The target was an Sm domain-containing protein from Mesangiospermae: MASITEEESAVKEPLDLIRLSLDERIYVKLRSDRELRGKLHAYDQHLNMILGDVEEVVTTVEIDDETYEEIVRTTKRTVPFLFVRGDGVILVSPPLRTA

The starting binder was an antibody Fv: VH: EVQLVESGGGLVQPGGSLRLSCAASGFTFSSFDMNWVRQAPGKGLEWVGEILSEFNGGTTHYAESVKGRFTISRDDSKNSLYLQMNSLKTEDTAVYYCARLGLASPGADEDSIHESPWGQGTTVTVSS VL: DIVMTQTPLSLSVTPGQPASISCKSSQSYGNSLFNYLFNWVLQKPGQSPQRLIYEASNRDSGVPDRFSGSGSGTDFTLKISRVEAEDVGVYYCMQSLVPPTFGQGTKLEIK

This is the structural model for those sequences.
């Protein structure tokens, strides 16, 4: 398949992997234990991104004042549209294809 | 109601300093990148600089015309944005606006994700 | 910096007639991100600027449907299908990426 060979040979730079993820759901890890899963609508060379149909997950860990046990709390929400600045991005991962 | 209110403008001589403030209310201030925009008398709008939310990296960026002289900061606990202006020049004379210019960033409330509020502006006059 | 060039810089329109404002950018980053960050801003006489159109074509809340935005890449247009007296002011195109930049403004007047 010539198209498959051309696609693979076009992945020469880190941004090539992001380009191949256009219109796919991707994973973005941000600072402050915030994670996003959403459809990549657009991006630029600085990893500024437009995500759609976004699932936003925040995980916090608290210590119970009485028991001294860790309490792990997760908050999830869906946002139809987010602008992510590259300055805040820790990690971008392409979609998993096995689930 | 979403509001931005600027203050601190006034008359200052060239070479002087001035600090502008912007009080925000009606939205989760800490979740938004914030901007300063100015308008010289009879002229168009000119972007001055930005400070990102912590979720977008917390960094600042400035127009070349003010870089090295102006400093933007924020205090999320007070819902406040600041512009420290040093080494002022006559060409810095303008109405200064604080604004949200962009799209919702991570952590933003769903109700406010498409809003782009501007303040009423505060006037800075640099004249000898 | 991305230069935003508006034409015309001034319009005088009879009430009820259409108006059209063009904005051209010096670049678009070679992808669709720029369209998402393209806006139209109106400053009415004696007022602060207010956004009219976001993402090139979406009207802000409370903006009449006689306003429409279109375009992509480097060429964008704001149209007013039937100008009314309340539409007077200065219209700016603006892109909200790094660094944000504004067009020169188009002054709309009623003749």

The site lay mostly on the target's β-strands, where a hydrophobic patch of I50, F81 and F83 was accompanied by charged residues such as R34, R77 and R85. Binder residues carry H: or L: for the heavy or light chain, target residues have no prefix, and numbering is sequential along each chain. Every structure and binding outcome here was predicted, not measured.

## Mutant 1

L:Y29->R, in CDR-L1, came out level with the parent sequence in the prediction and was not kept. Neither side chain made a steady contact with the target, which may explain the tolerance.

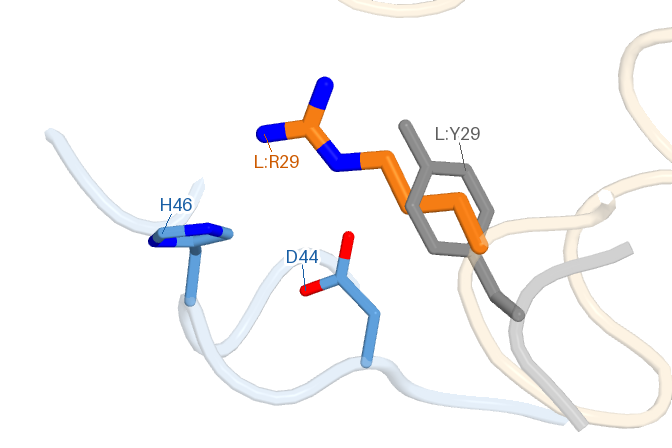
L:Y29->R, with the old side chain in gray, the new one in orange and target residues D44 and H46 in blue. Dashes in these pictures mark polar contacts in a single prediction; the description keeps to bonds found in a majority of the models.

## Mutant 2

H:E54->D, H:E110->L, L:Y36->H and L:L97->D together were predicted to diminish binding. In the parent sequence, L:Y36 of CDR-L1 lay against H41, A42, I50 and F81, L:L97 met N48, and both glutamates only grazed the target. More polar light-chain residues may have weakened that packing, but the mutant could not be placed reliably.

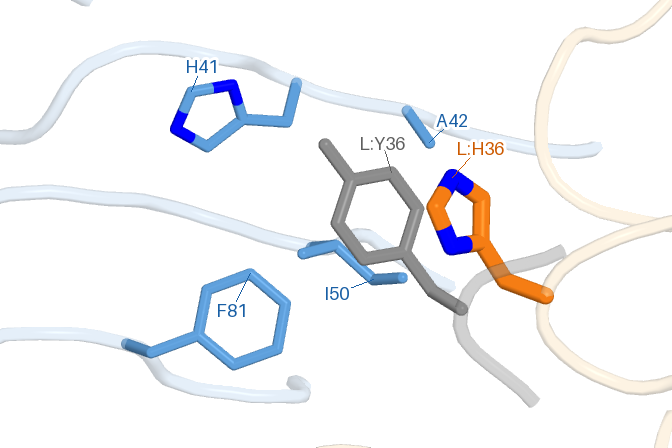
L:Y36->H with target residues H41, A42, I50 and F81.

## Mutant 3

Pairing H:L52->W with L:Y36->Q put the design far behind in the prediction. No dependable binding geometry emerged. Tryptophan may have crowded the spot where H:L52 of CDR-H2 met R85 and D87, while glutamine removed an aromatic ring from the hydrophobic patch.

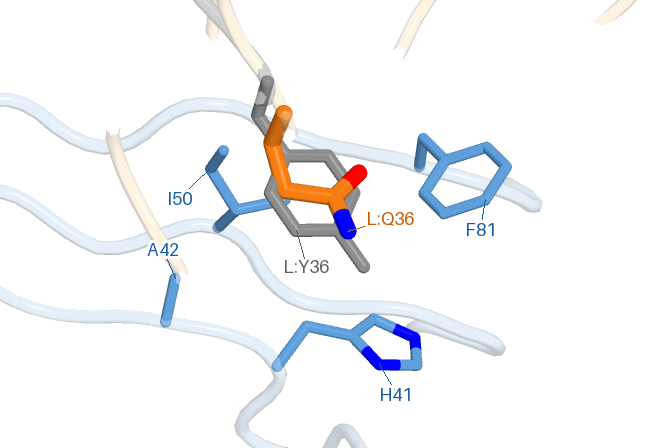
L:Y36->Q with target residues H41, A42, I50 and F81.

## Mutant 4

H:A104->P in CDR-H3, combined with L:Y29->R, came out ahead in the prediction, and both changes entered the parent sequence. Proline preserved the backbone hydrogen bond with F83, and new hydrogen bonds linked H:H61 to D87 and L:S32 to the Y43 backbone. Since the arginine had been neutral alone and still lacked a steady partner, proline probably supplied the gain, perhaps by stiffening the loop.

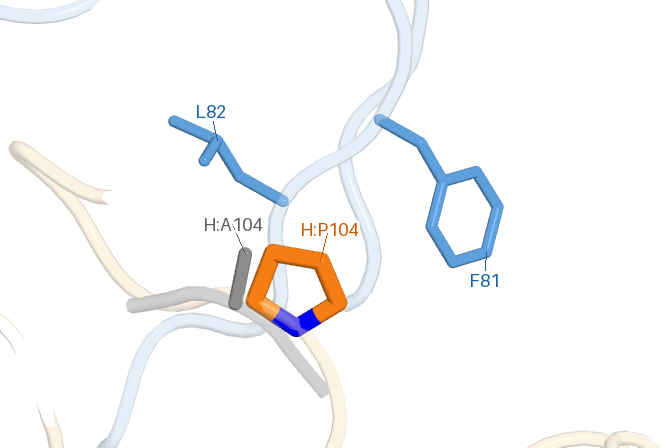
H:A104->P with target residues F81 and L82.

## Mutant 5

In CDR-L3, L:V98->S was predicted to diminish binding. Valine had rested against R85, whereas serine hardly reached it. Arginine has a greasy stem below its charged tip, which a small polar side chain probably covered less well.

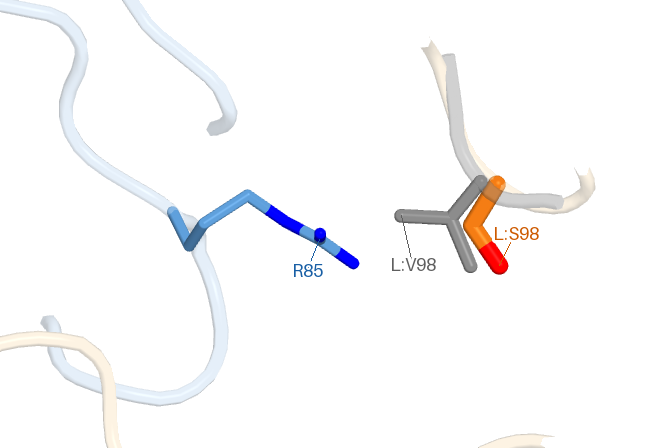
L:V98->S with target residue R85.

## Mutant 6

H:N56->D, H:L103->F, L:N31->Q and L:L37->F were jointly predicted to boost binding, and all were carried forward. The phenylalanines, in CDR-H3 and CDR-L1, kept the leucines' contacts with F83, and H:F103 also kept F81. Both now reached I50, suggesting that larger rings filled the patch better. L:Q31 only brushed D44.

The binder also shifted on the target. In CDR-H2, H:D56 traded asparagine's hydrogen bonds for a salt bridge with R85, H:D33 replaced H:E50 as another partner of that arginine, and H:F55 gained L30 and L36. No single change could be given the credit.

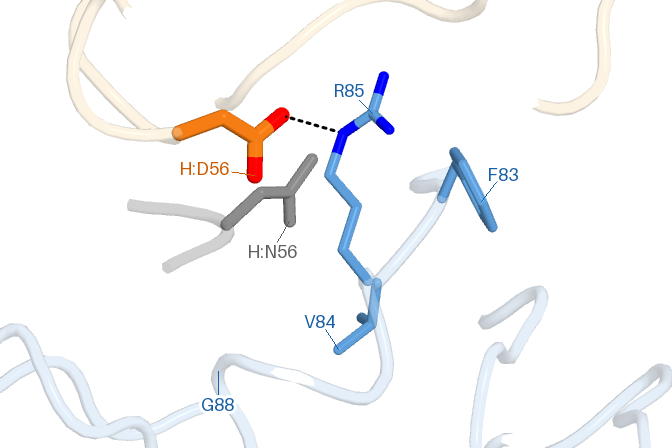
H:N56->D with target residues F83, V84, R85 and G88.

## Mutant 7

With L:P100->T in CDR-L3, the design fell behind in the prediction. Neither residue steadily touched the target, yet H:F55 lost its contacts with L36, E56 and L82. Proline may have supported the interface indirectly by shaping its loop.

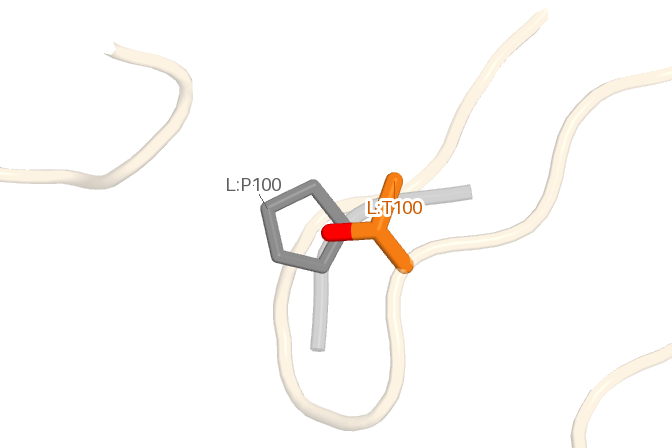
L:P100->T, with no target residue near enough to show.

## Mutant 8

L:Y36->F together with L:P100->T was predicted to diminish binding sharply. Phenylalanine retained A42 and I50 and added H41, while H:F55 lost the same contacts as before. The setback exceeded that of L:P100->T alone, suggesting that the tyrosine hydroxyl mattered, although the contacts did not reveal why.

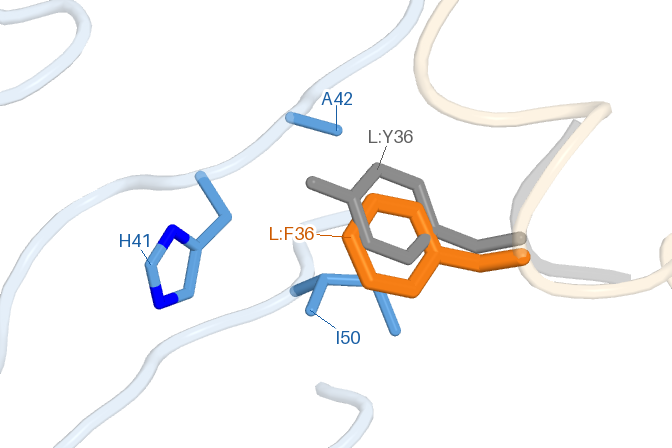
L:Y36->F with target residues H41, A42 and I50.

## Mutant 9

The mutant carrying H:I113->R and L:Y36->F came out behind in the prediction. In CDR-H3, arginine leaned on F81 where isoleucine had touched P80. L:F36 kept the tyrosine's partners, but H:F55 again lost packing, which a new salt bridge from L:R29 to D44 apparently did not offset. Either change could have been responsible.

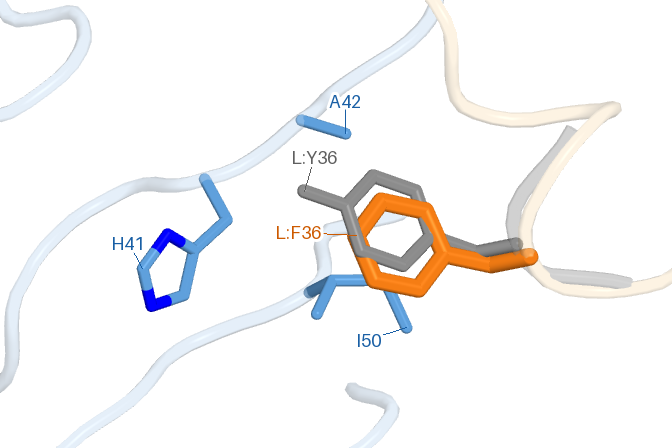
L:Y36->F beside H41, A42 and I50 of the target.

## Mutant 10

H:P106->Y, L:Q31->H, L:F37->I and L:L97->T left the design far behind in the prediction. H:P106 of CDR-H3 had nestled among E56, R77, V79 and L82, with a backbone hydrogen bond to R77. The bulkier tyrosine instead lay against R34, E56 and V58. L:I37 lost the phenylalanine's hold on I50 and F83, though L:T97 still touched F83. These losses plausibly outweighed the new contacts of L:H31 with L22 and Y43.

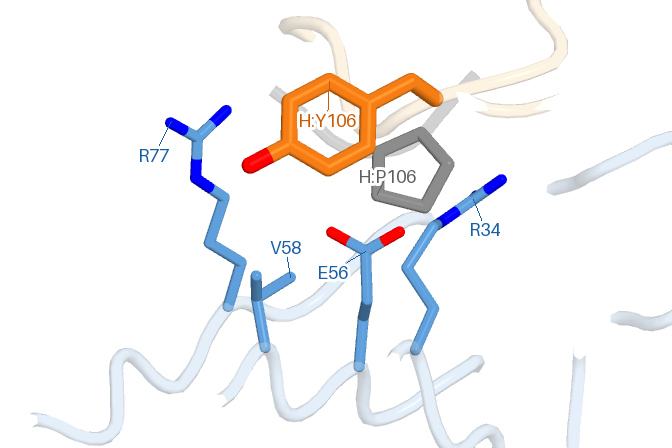
H:P106->Y with target residues R34, E56, V58 and R77, the old binder overlaid on the new pose.

## Mutant 11

Combining H:F103->Y, H:P106->L, L:Y36->L and L:E55->D was predicted to diminish binding greatly. The first three changes altered rings that had rested on the target, while L:E55 of CDR-L2 had only skimmed F81. Disturbed packing was a plausible cause, but the modelled complex was too uncertain to tell.

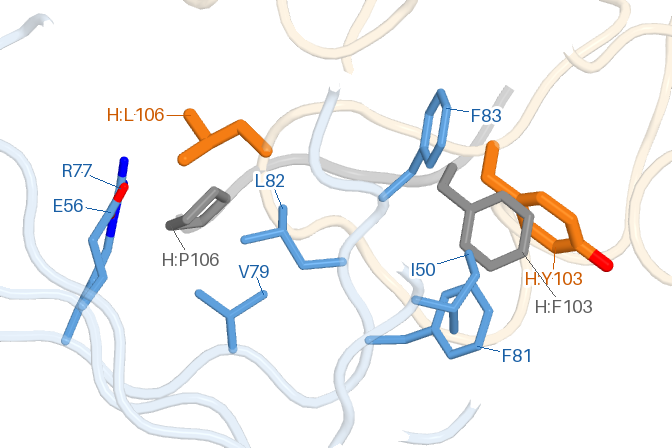
H:P106->L and H:F103->Y with target residues I50, E56, R77, V79, F81, L82 and F83.

## Mutant 12

H:G58->Y, in CDR-H2, came out ahead in the prediction and joined the parent sequence. Neither residue made a steady target contact, so direct interactions did not explain the gain. Replacing a flexible glycine may have steadied the loop bearing H:E54, H:F55 and H:D56.

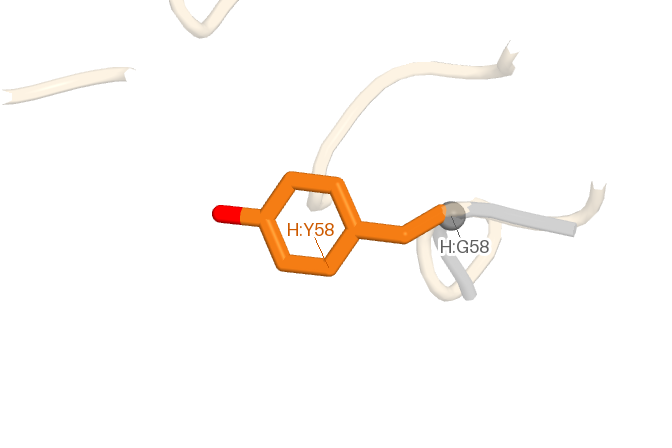
H:G58->Y, with no target residue near enough to show.

## Mutant 13

H:Y58->G, H:F103->L, L:Q31->E and L:Y36->F came out far behind in the prediction. The binder shifted, H:L103 fell short of I50, and H:E54 lost the salt bridges it had made with R34 and R77. L:F36 stayed on the patch, while H:G58 and L:E31 had no steady partners. Undoing the favorable H:Y58 probably accounted for part of the drop.

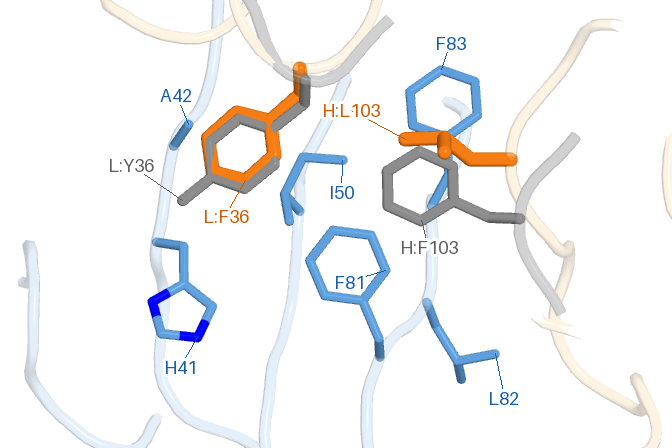
L:Y36->F and H:F103->L with target residues H41, A42, I50, F81, L82 and F83.

## Mutant 14

On its own, H:P106->I was predicted to diminish binding. Isoleucine only brushed E56, R77 and L82 and no longer met V79, and H:E54 lost both salt bridges. Hydrophobicity alone seemed insufficient here, pointing to proline's compact ring or its restraint on the CDR-H3 backbone.

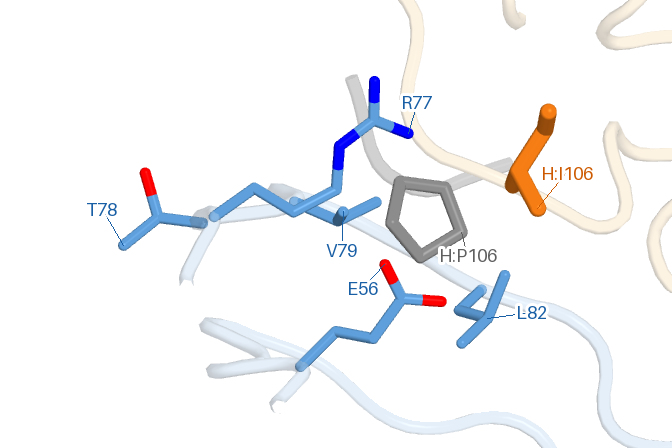
H:P106->I with target residues E56, R77, T78, V79 and L82.

## Mutant 15

Together, H:F103->L, H:P106->A, L:F37->L and L:V98->Y were predicted to diminish binding steeply. Both leucines lost I50, alanine made only glancing contacts with R34 and L82, and the salt bridges of H:D33 and H:E54 disappeared. L:Y98 lay against R85, but apparently could not compensate for the smaller side chains elsewhere.

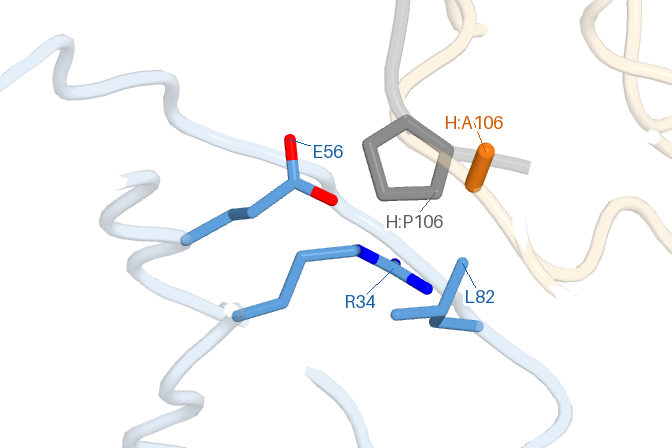
H:P106->A with target residues R34, E56 and L82, the old binder overlaid on the new pose.

## The final design

The best design was mutant 12: VH: EVQLVESGGGLVQPGGSLRLSCAASGFTFSSFDMNWVRQAPGKGLEWVGEILSEFDGYTTHYAESVKGRFTISRDDSKNSLYLQMNSLKTEDTAVYYCARLGFPSPGADEDSIHESPWGQGTTVTVSS VL: DIVMTQTPLSLSVTPGQPASISCKSSQSRGQSLFNYFFNWVLQKPGQSPQRLIYEASNRDSGVPDRFSGSGSGTDFTLKISRVEAEDVGVYYCMQSLVPPTFGQGTKLEIK

It carried H:N56->D, H:G58->Y, H:L103->F, H:A104->P, L:Y29->R, L:N31->Q and L:L37->F. It came out far ahead of the start in the prediction, with moderate confidence in its modelled interface.

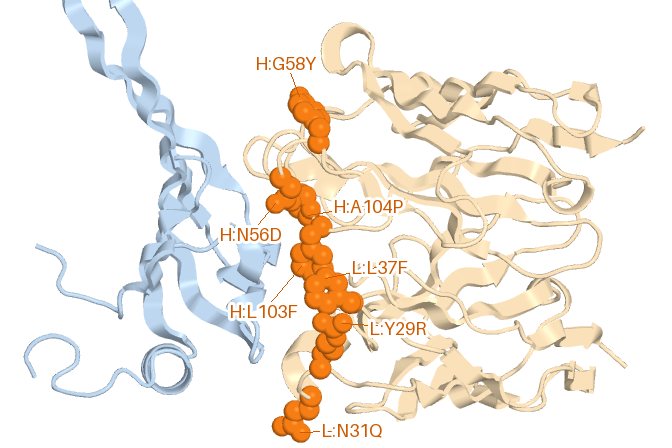
The final complex, with the target in pale blue, the binder in pale orange and the changed side chains as orange spheres.

The predictions favored aromatic cover for the target's I50, F81 and F83, supplied by H:F103, L:F37 and L:Y36, with L:L33 alongside. They also favored acidic partners for its arginines: H:D33 and H:D56 for R85, and H:E54 for R34 and R77. H:F55 and the compact H:P106 covered the surface around E56 and L82, while H:P104, H:Y58 and L:P100 may have helped through loop shape.

The clearest changes to avoid were H:P106->I, L:P100->T and L:V98->S, each unfavorable alone. Every mutant that replaced H:P106 or L:Y36, or shrank H:F103 or L:F37, also fell behind in the prediction, though usually alongside other changes. Overall, the predictions favored rings on the hydrophobic patch, carboxylates at the arginines and, by inference, loops firm enough to hold them there.